The surface our binder covered was a stretch of beta sheet, largely hydrophobic but dotted with charges, together with neighboring loops, the start of a helix and the tail of the chain. It belonged to the UPF0102 protein SAMN05661012_01175 from Chitinophaga. Every structure and outcome here was computed by a predictive model, and none was measured at the bench.

This was the target: MFTHLDLGKKGEEIAQAHFLAQDYIILCTNWKMGRREIDLIVRKEECLVFVEVKTLISDLWGYPEKNVTPAKIRAIQAVADGYMNRMKILPKRIRFDIVSITFRKDGSHELVHFEDCF

And this was the starting minibinder, 64 residues long: REKLFRKMLRIVRRLGRRYAGDPEIRPLADEFLRIARKRRISDEEFWRMFELAVAITRLAQRRQ

Predicted structure:
Amino acid sequence: MFTHLDLGKKGEEIAQAHFLAQDYIILCTNWKMGRREIDLIVRKEECLVFVEVKTLISDLWGYPEKNVTPAKIRAIQAVADGYMNRMKILPKRIRFDIVSITFRKDGSHELVHFEDCF
Amino acid sequence: REKLFRKMLRIVRRLGRRYAGDPEIRPLADEFLRIARKRRISDEEFWRMFELAVAITRLAQRRQ
């Protein structure tokens, strides 16, 4: 039985598996700074990647409103800066990715990965 | 600072050309590009563009 929270958690688990299969290292999940959060922080070689995970239900035409707004982007970037300062990390490259996971009614899912989005 | 916009536009142009005859992908790509040409794109319209880009990519993955 899926609730809204259960789908988000499943989406994050699927996203983690996606990055692990591509030889990324998971550094942190659900990094919080105040009311703001980054869903996933991963690293491969000298590239630090901050990941926003979006879960979608149903077909294309029924998706409820979400939140790739300019304000959301700025919030993610600010939290990423805080993470690097707190952990004293100075990576050669920084990347912000979006992973979109769409759940079908039969329980299967589809994953779309947009690299270097902002 | 429109990295996401440019990324989506590049993807949708590429897949729209590759699947120009596809009855499911073509109308989605057409709608995306119609919004992308506007002088002002509201937050709601930008989110719609994101949904379209995701849907186009999903459908293209199914074609492979």

On the binder's first helix, K3, L4 and K7 met the target's tail, E115 to F118. On its third, F50, V54 and T57 lay on the sheet, W47 and R48 leaned on loops, and R58 and R62 paired with target E110. Each mutant was made from the best design so far, which I'll call the baseline. Substitutions always refer to the binder.

The W47->Q/R48->I/Q61->I mutant, set against the starting baseline, was predicted to be a weaker binder. W47 had rested on target K66, N67 and V68, R48 had touched target W61, and Q61 had hydrogen-bonded to the backbone of target L111. The mutant could not be placed reliably, so its contacts were unknown.

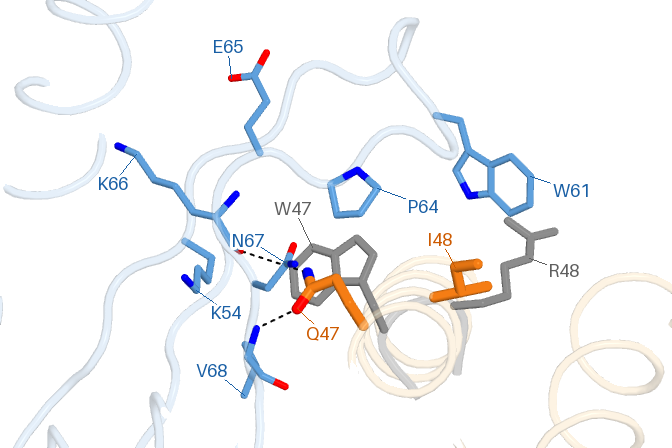
W47->Q/R48->I near target W61 and K66 to V68, with old side chains gray, new ones orange and target residues blue. Here and below, any dashes link polar atoms that lie close in one sampled model; the text counts only contacts that most of the models share.

Next came K3->R/T57->S/R58->H, and predicted affinity worsened. K3 had formed a salt bridge with target D116, T57 had touched target V112, and R58 had paired with target E110. No dependable pose emerged, though a shorter, mostly neutral histidine would plausibly serve E110 poorly.

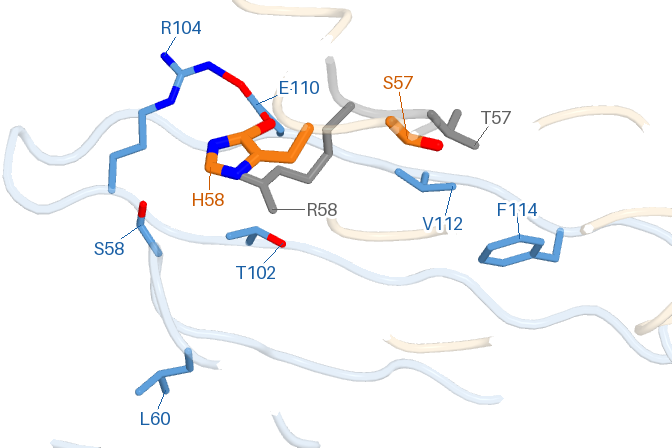
T57->S/R58->H near target T102, E110 and V112.

My read on the prediction for K3->R/E31->F/R48->I was a probable loss in affinity. K3 had lain along the target's tail and R48 against target W61, while E31, on the second helix, had no steady partner. With the new placement uncertain, I couldn't single out a cause.

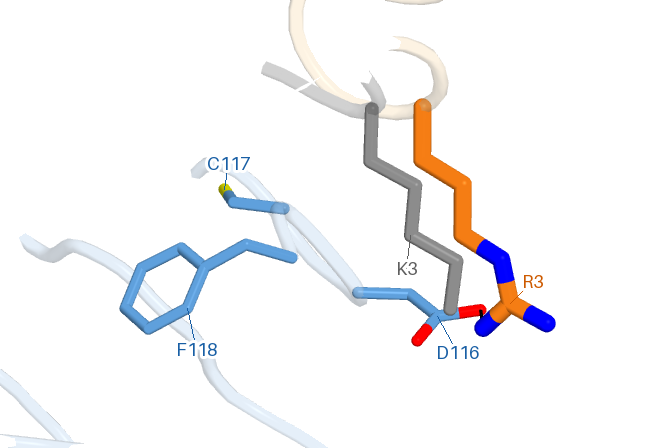
K3->R beside target D116, C117 and F118.

Compared with the baseline, Q61->R/R62->F was modelled as a weaker binder. Near the end of the third helix, Q61 had bonded to the backbone of target L111, and R62 had paired with target E110. Phenylalanine cannot make that salt bridge, which may have mattered, but there was no trustworthy pose to check.

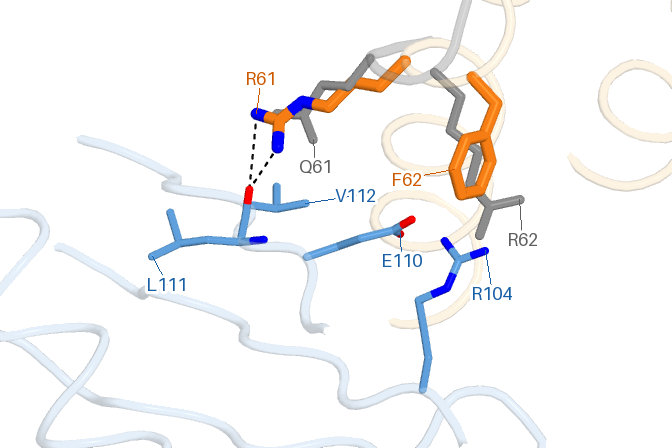
Q61->R/R62->F near target R104, E110 and L111.

With E31->R/R62->E, computed affinity worsened. E31 had made no steady contact, whereas R62 had sat near both the positive R104 and the negative E110 of the target. Reversing its charge might merely have traded one repulsion for another, although the mutant's position was unresolved.

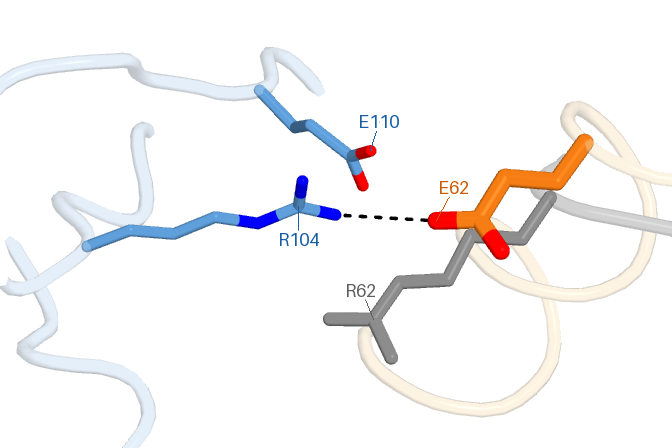
R62->E with target R104 and E110.

For E51->L/T57->F, I read the prediction as probably no real difference. E51 had only grazed target Y63, and leucine now rested on target L56. Phenylalanine touched target V112, as threonine had, while binder R48 lost target W61. Gain and loss may have cancelled, and the baseline stayed.

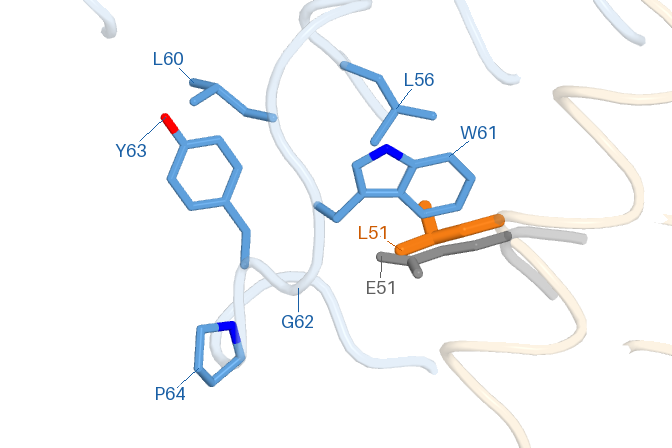
E51->L near target L56, W61 and Y63.

The R48->Q/R62->F mutant was expected to bind more weakly than the baseline. It gave up the arginines that had met target W61 and E110, and it found no convincing pose. Either loss could have contributed.

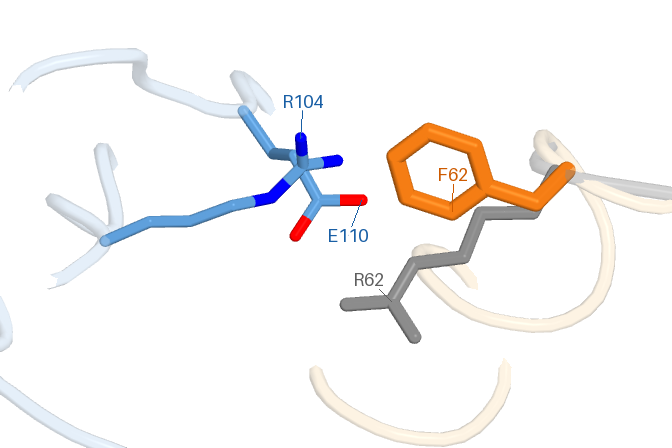
R62->F, laid onto the earlier design's pose, near target R104 and E110.

Then came K3->Y/R48->L/R62->K, and modelled affinity fell. Lysine kept the charge that had faced target E110, but leucine replaced the arginine on target W61, and tyrosine could not reproduce K3's salt bridge to target D116. Without a reliable structure, those remained suspicions.

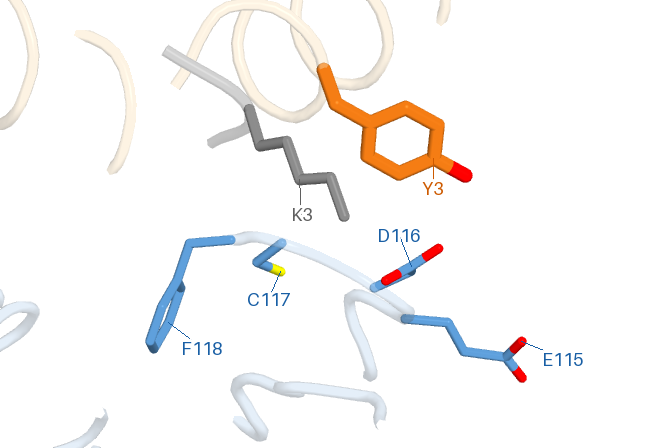
K3->Y beside the target's tail, E115 to F118.

My reading of L28->F/L52->P was a probable loss in predicted affinity. L28, on the second helix, had brushed target W61, and L52 had no steady contact. The pose became uncertain, and contacts explained little. Proline lacks the backbone hydrogen a helix needs, so it may have disrupted the third helix.

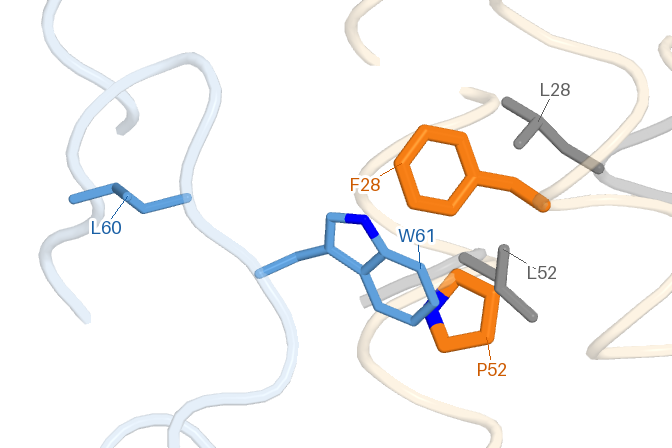
L28->F/L52->P near target L60 and W61.

Set against the baseline, D43->F/W47->F was predicted to be an equivalent binder. D43 had hardly reached target P70, whereas F43 lay against target T69 and P70. The smaller ring at 47 kept target N67 but lost K66 and V68, and binder K3 added packing on target D116. It looked like an even trade and was not kept.

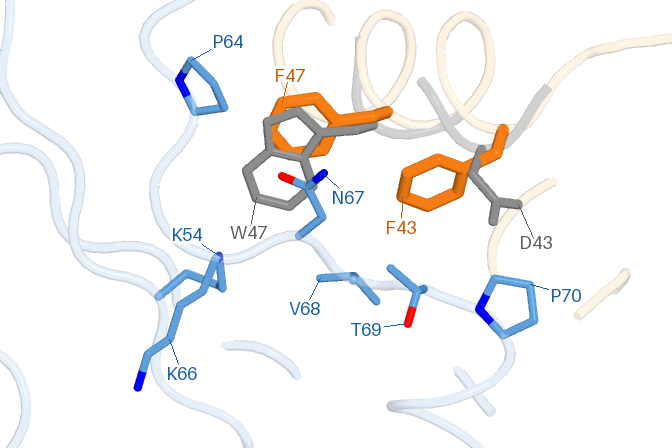
D43->F/W47->F along target K66 to P70.

For E31->S/A53->D, computed affinity dropped. E31 had no steady partner, but A53 had sat just within reach of target F114. A charge beside that hydrophobic ring was plausibly costly, though the mutant could not be positioned with confidence.

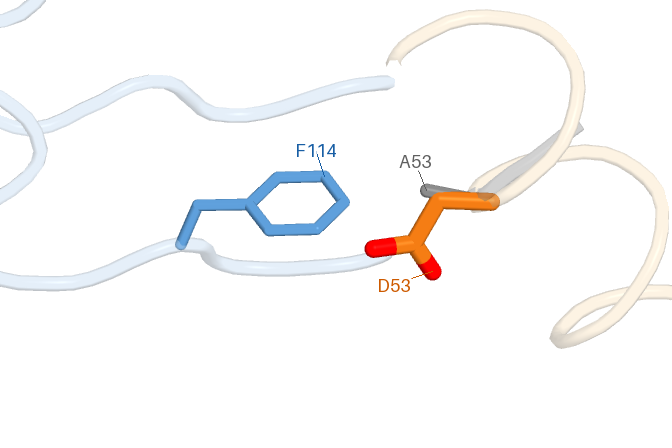
A53->D beside target F114.

Here was my read on W47->D/T57->I: probably a gain in predicted affinity. Threonine had touched target V112, and isoleucine reached both V112 and F114, a natural fit for that hydrophobic patch. Binder L4 also picked up target F114. Aspartate only skimmed the loop where tryptophan had rested, target K66 to V68, so its contacts showed no obvious benefit. Neither substitution was tested alone, and both went into the new baseline.

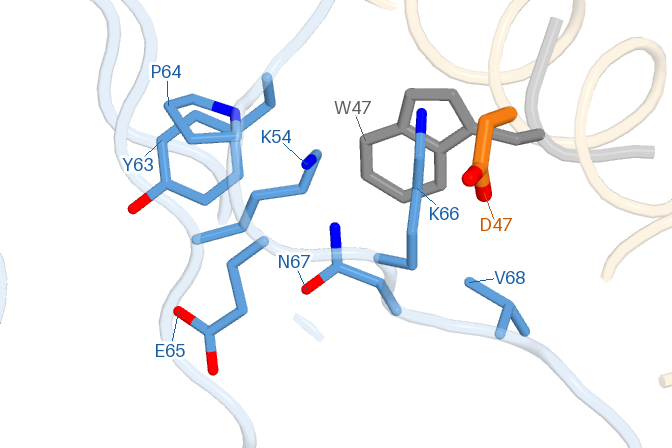
W47->D near target K54 and K66 to V68.

Against that baseline, R1->P/I56->T/Q61->R was predicted to be a far stronger binder. At the binder's tip, R1 had made only glancing contacts, while proline settled on P70 and I73 of the target's helix. Q61 by then scarcely reached target L111, and arginine restored the hydrogen bond to its backbone. Position 56 had no steady contact before or after.

The first helix adjusted too. K3 gained packing and a backbone hydrogen bond at target D116, K7 let go of that residue, and L4 exchanged target V68 and F114 for I98. Better anchoring at both ends of the binder may explain the gain, but I couldn't divide the credit. All three substitutions were carried forward.

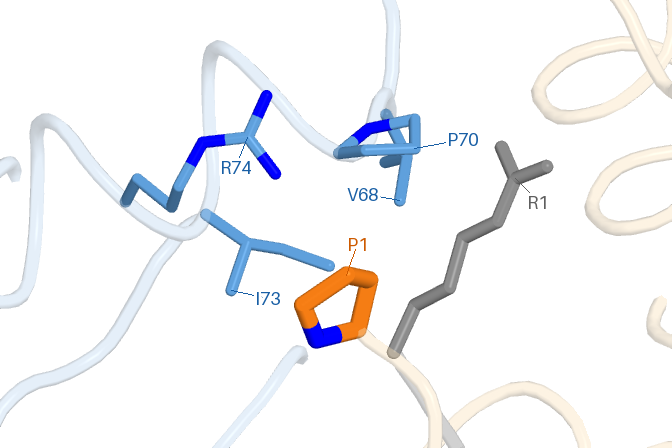
R1->P near target V68, P70, I73 and R74.

Next was P1->V/E51->D/I57->L, and predicted affinity worsened. Valine kept proline's partners. In this baseline, E51 paired with target K54, touched L56 and W61, and bonded to the backbone of G62; the shorter aspartate kept only the salt bridge. Leucine held target F114 but lost V112. Binder R48 and L52 also left target W61, though binder I11 gained F114. Reach and shape seemed to matter even when the chemistry was conserved.

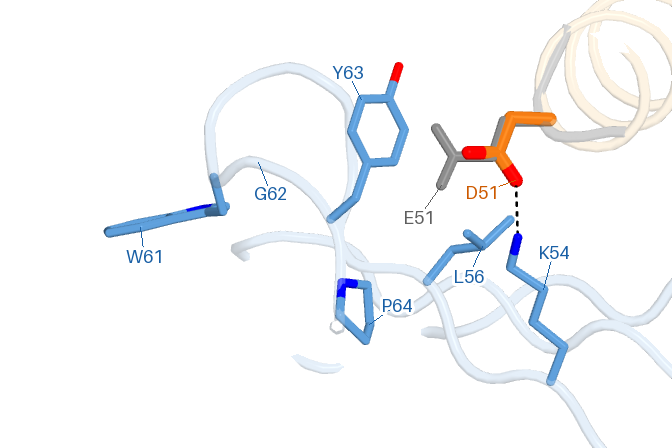
E51->D among target K54, L56, W61 and G62.

I read the prediction for K7->H/L28->Q/D47->E as a likely loss in affinity. Histidine kept K7's contact with target C117, but glutamine lost L28's hold on target W61. In the baseline, D47 paired with target K54, touched N67 and bonded to the backbone of V68. Glutamate kept only N67, perhaps because it was too long for the site. Binder E51 also lost its salt bridge to K54, and binder R48 slipped off W61.

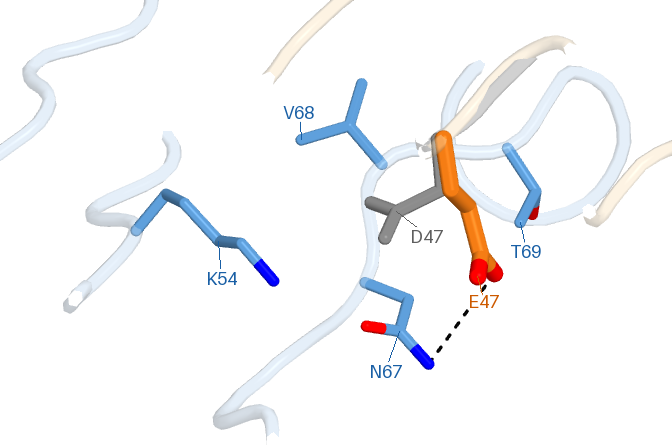
D47->E near target K54, N67 and V68.

The D47->V/R62->E mutant was modelled as a far weaker binder than the baseline. Valine still touched target N67 but could make neither of aspartate's polar bonds. Binder E51 lost its bridge to target K54, and binder F46 left target V68 and T69. E62 now paired with target R104 but faced the like charge of E110, arginine's former partner. Either substitution could have been costly.

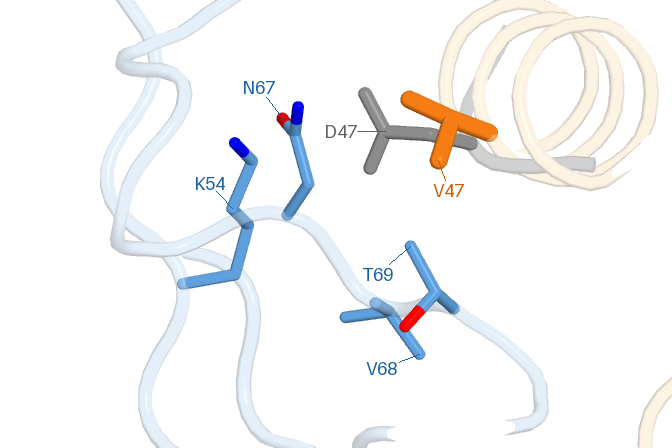
D47->V near target K54 and N67 to T69.

With K7->F/D47->L/A55->D, computed affinity worsened greatly. Phenylalanine kept target C117 and added F114, and D55 touched target W61 as alanine had, now putting a charge against the ring. Leucine retained only target N67. Again binder E51 lost its bridge to K54 and binder F46 left V68 and T69, which suggested that D47 had helped organize its neighbors.

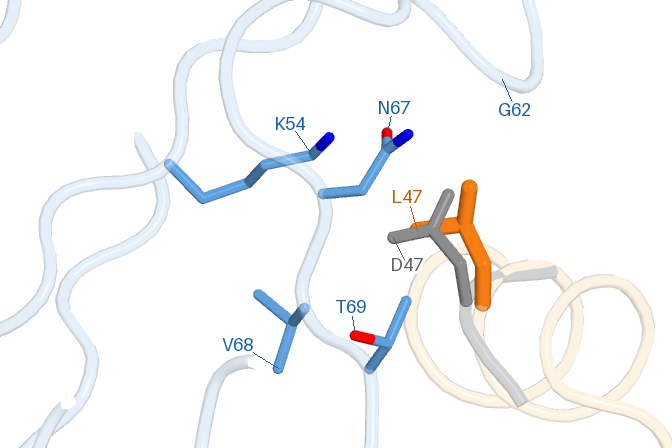
D47->L near target K54, G62 and N67 to T69.

The best design, then, carried R1->P/W47->D/I56->T/T57->I/Q61->R. It was predicted to bind far better than the start, with a confidently modelled interface.

This was its sequence: PEKLFRKMLRIVRRLGRRYAGDPEIRPLADEFLRIARKRRISDEEFDRMFELAVATIRLARRRQ

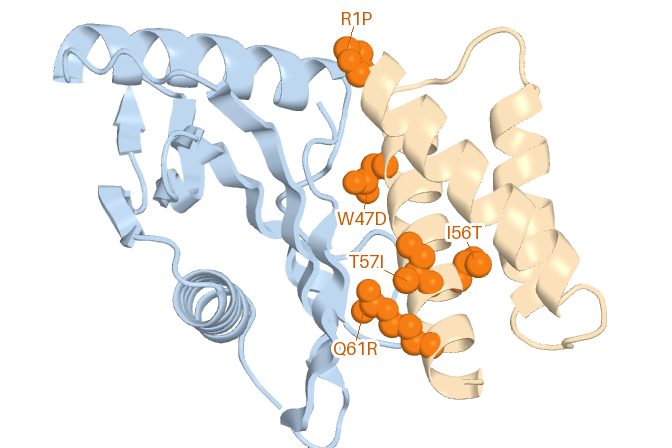
The whole final complex, with the target pale blue, the binder pale orange and side chains that differ from the start as orange spheres.

So what did this target want? Substitutions always came in groups, so these lessons are inferences. The predictions favored hydrophobic side chains at binder L4, F50, V54 and I57, covering the sheet around target I98, V112 and F114. Beside them, they favored acids around target K54: a short aspartate at 47 and a longer glutamate at 51. Target W61 was cradled by binder L28, R48, L52 and A55.

At the edges, they favored a compact, nonpolar P1 on the target's helix, K3 at target D116, R58 and R62 at target E110, and R61 reaching the backbone of target L111. They went against mutants that replaced K3, R58 or R62, resized either acid, exchanged D47 for a hydrophobic residue, put aspartate at 53 or 55 beside the target's aromatic rings, or placed proline within the third helix.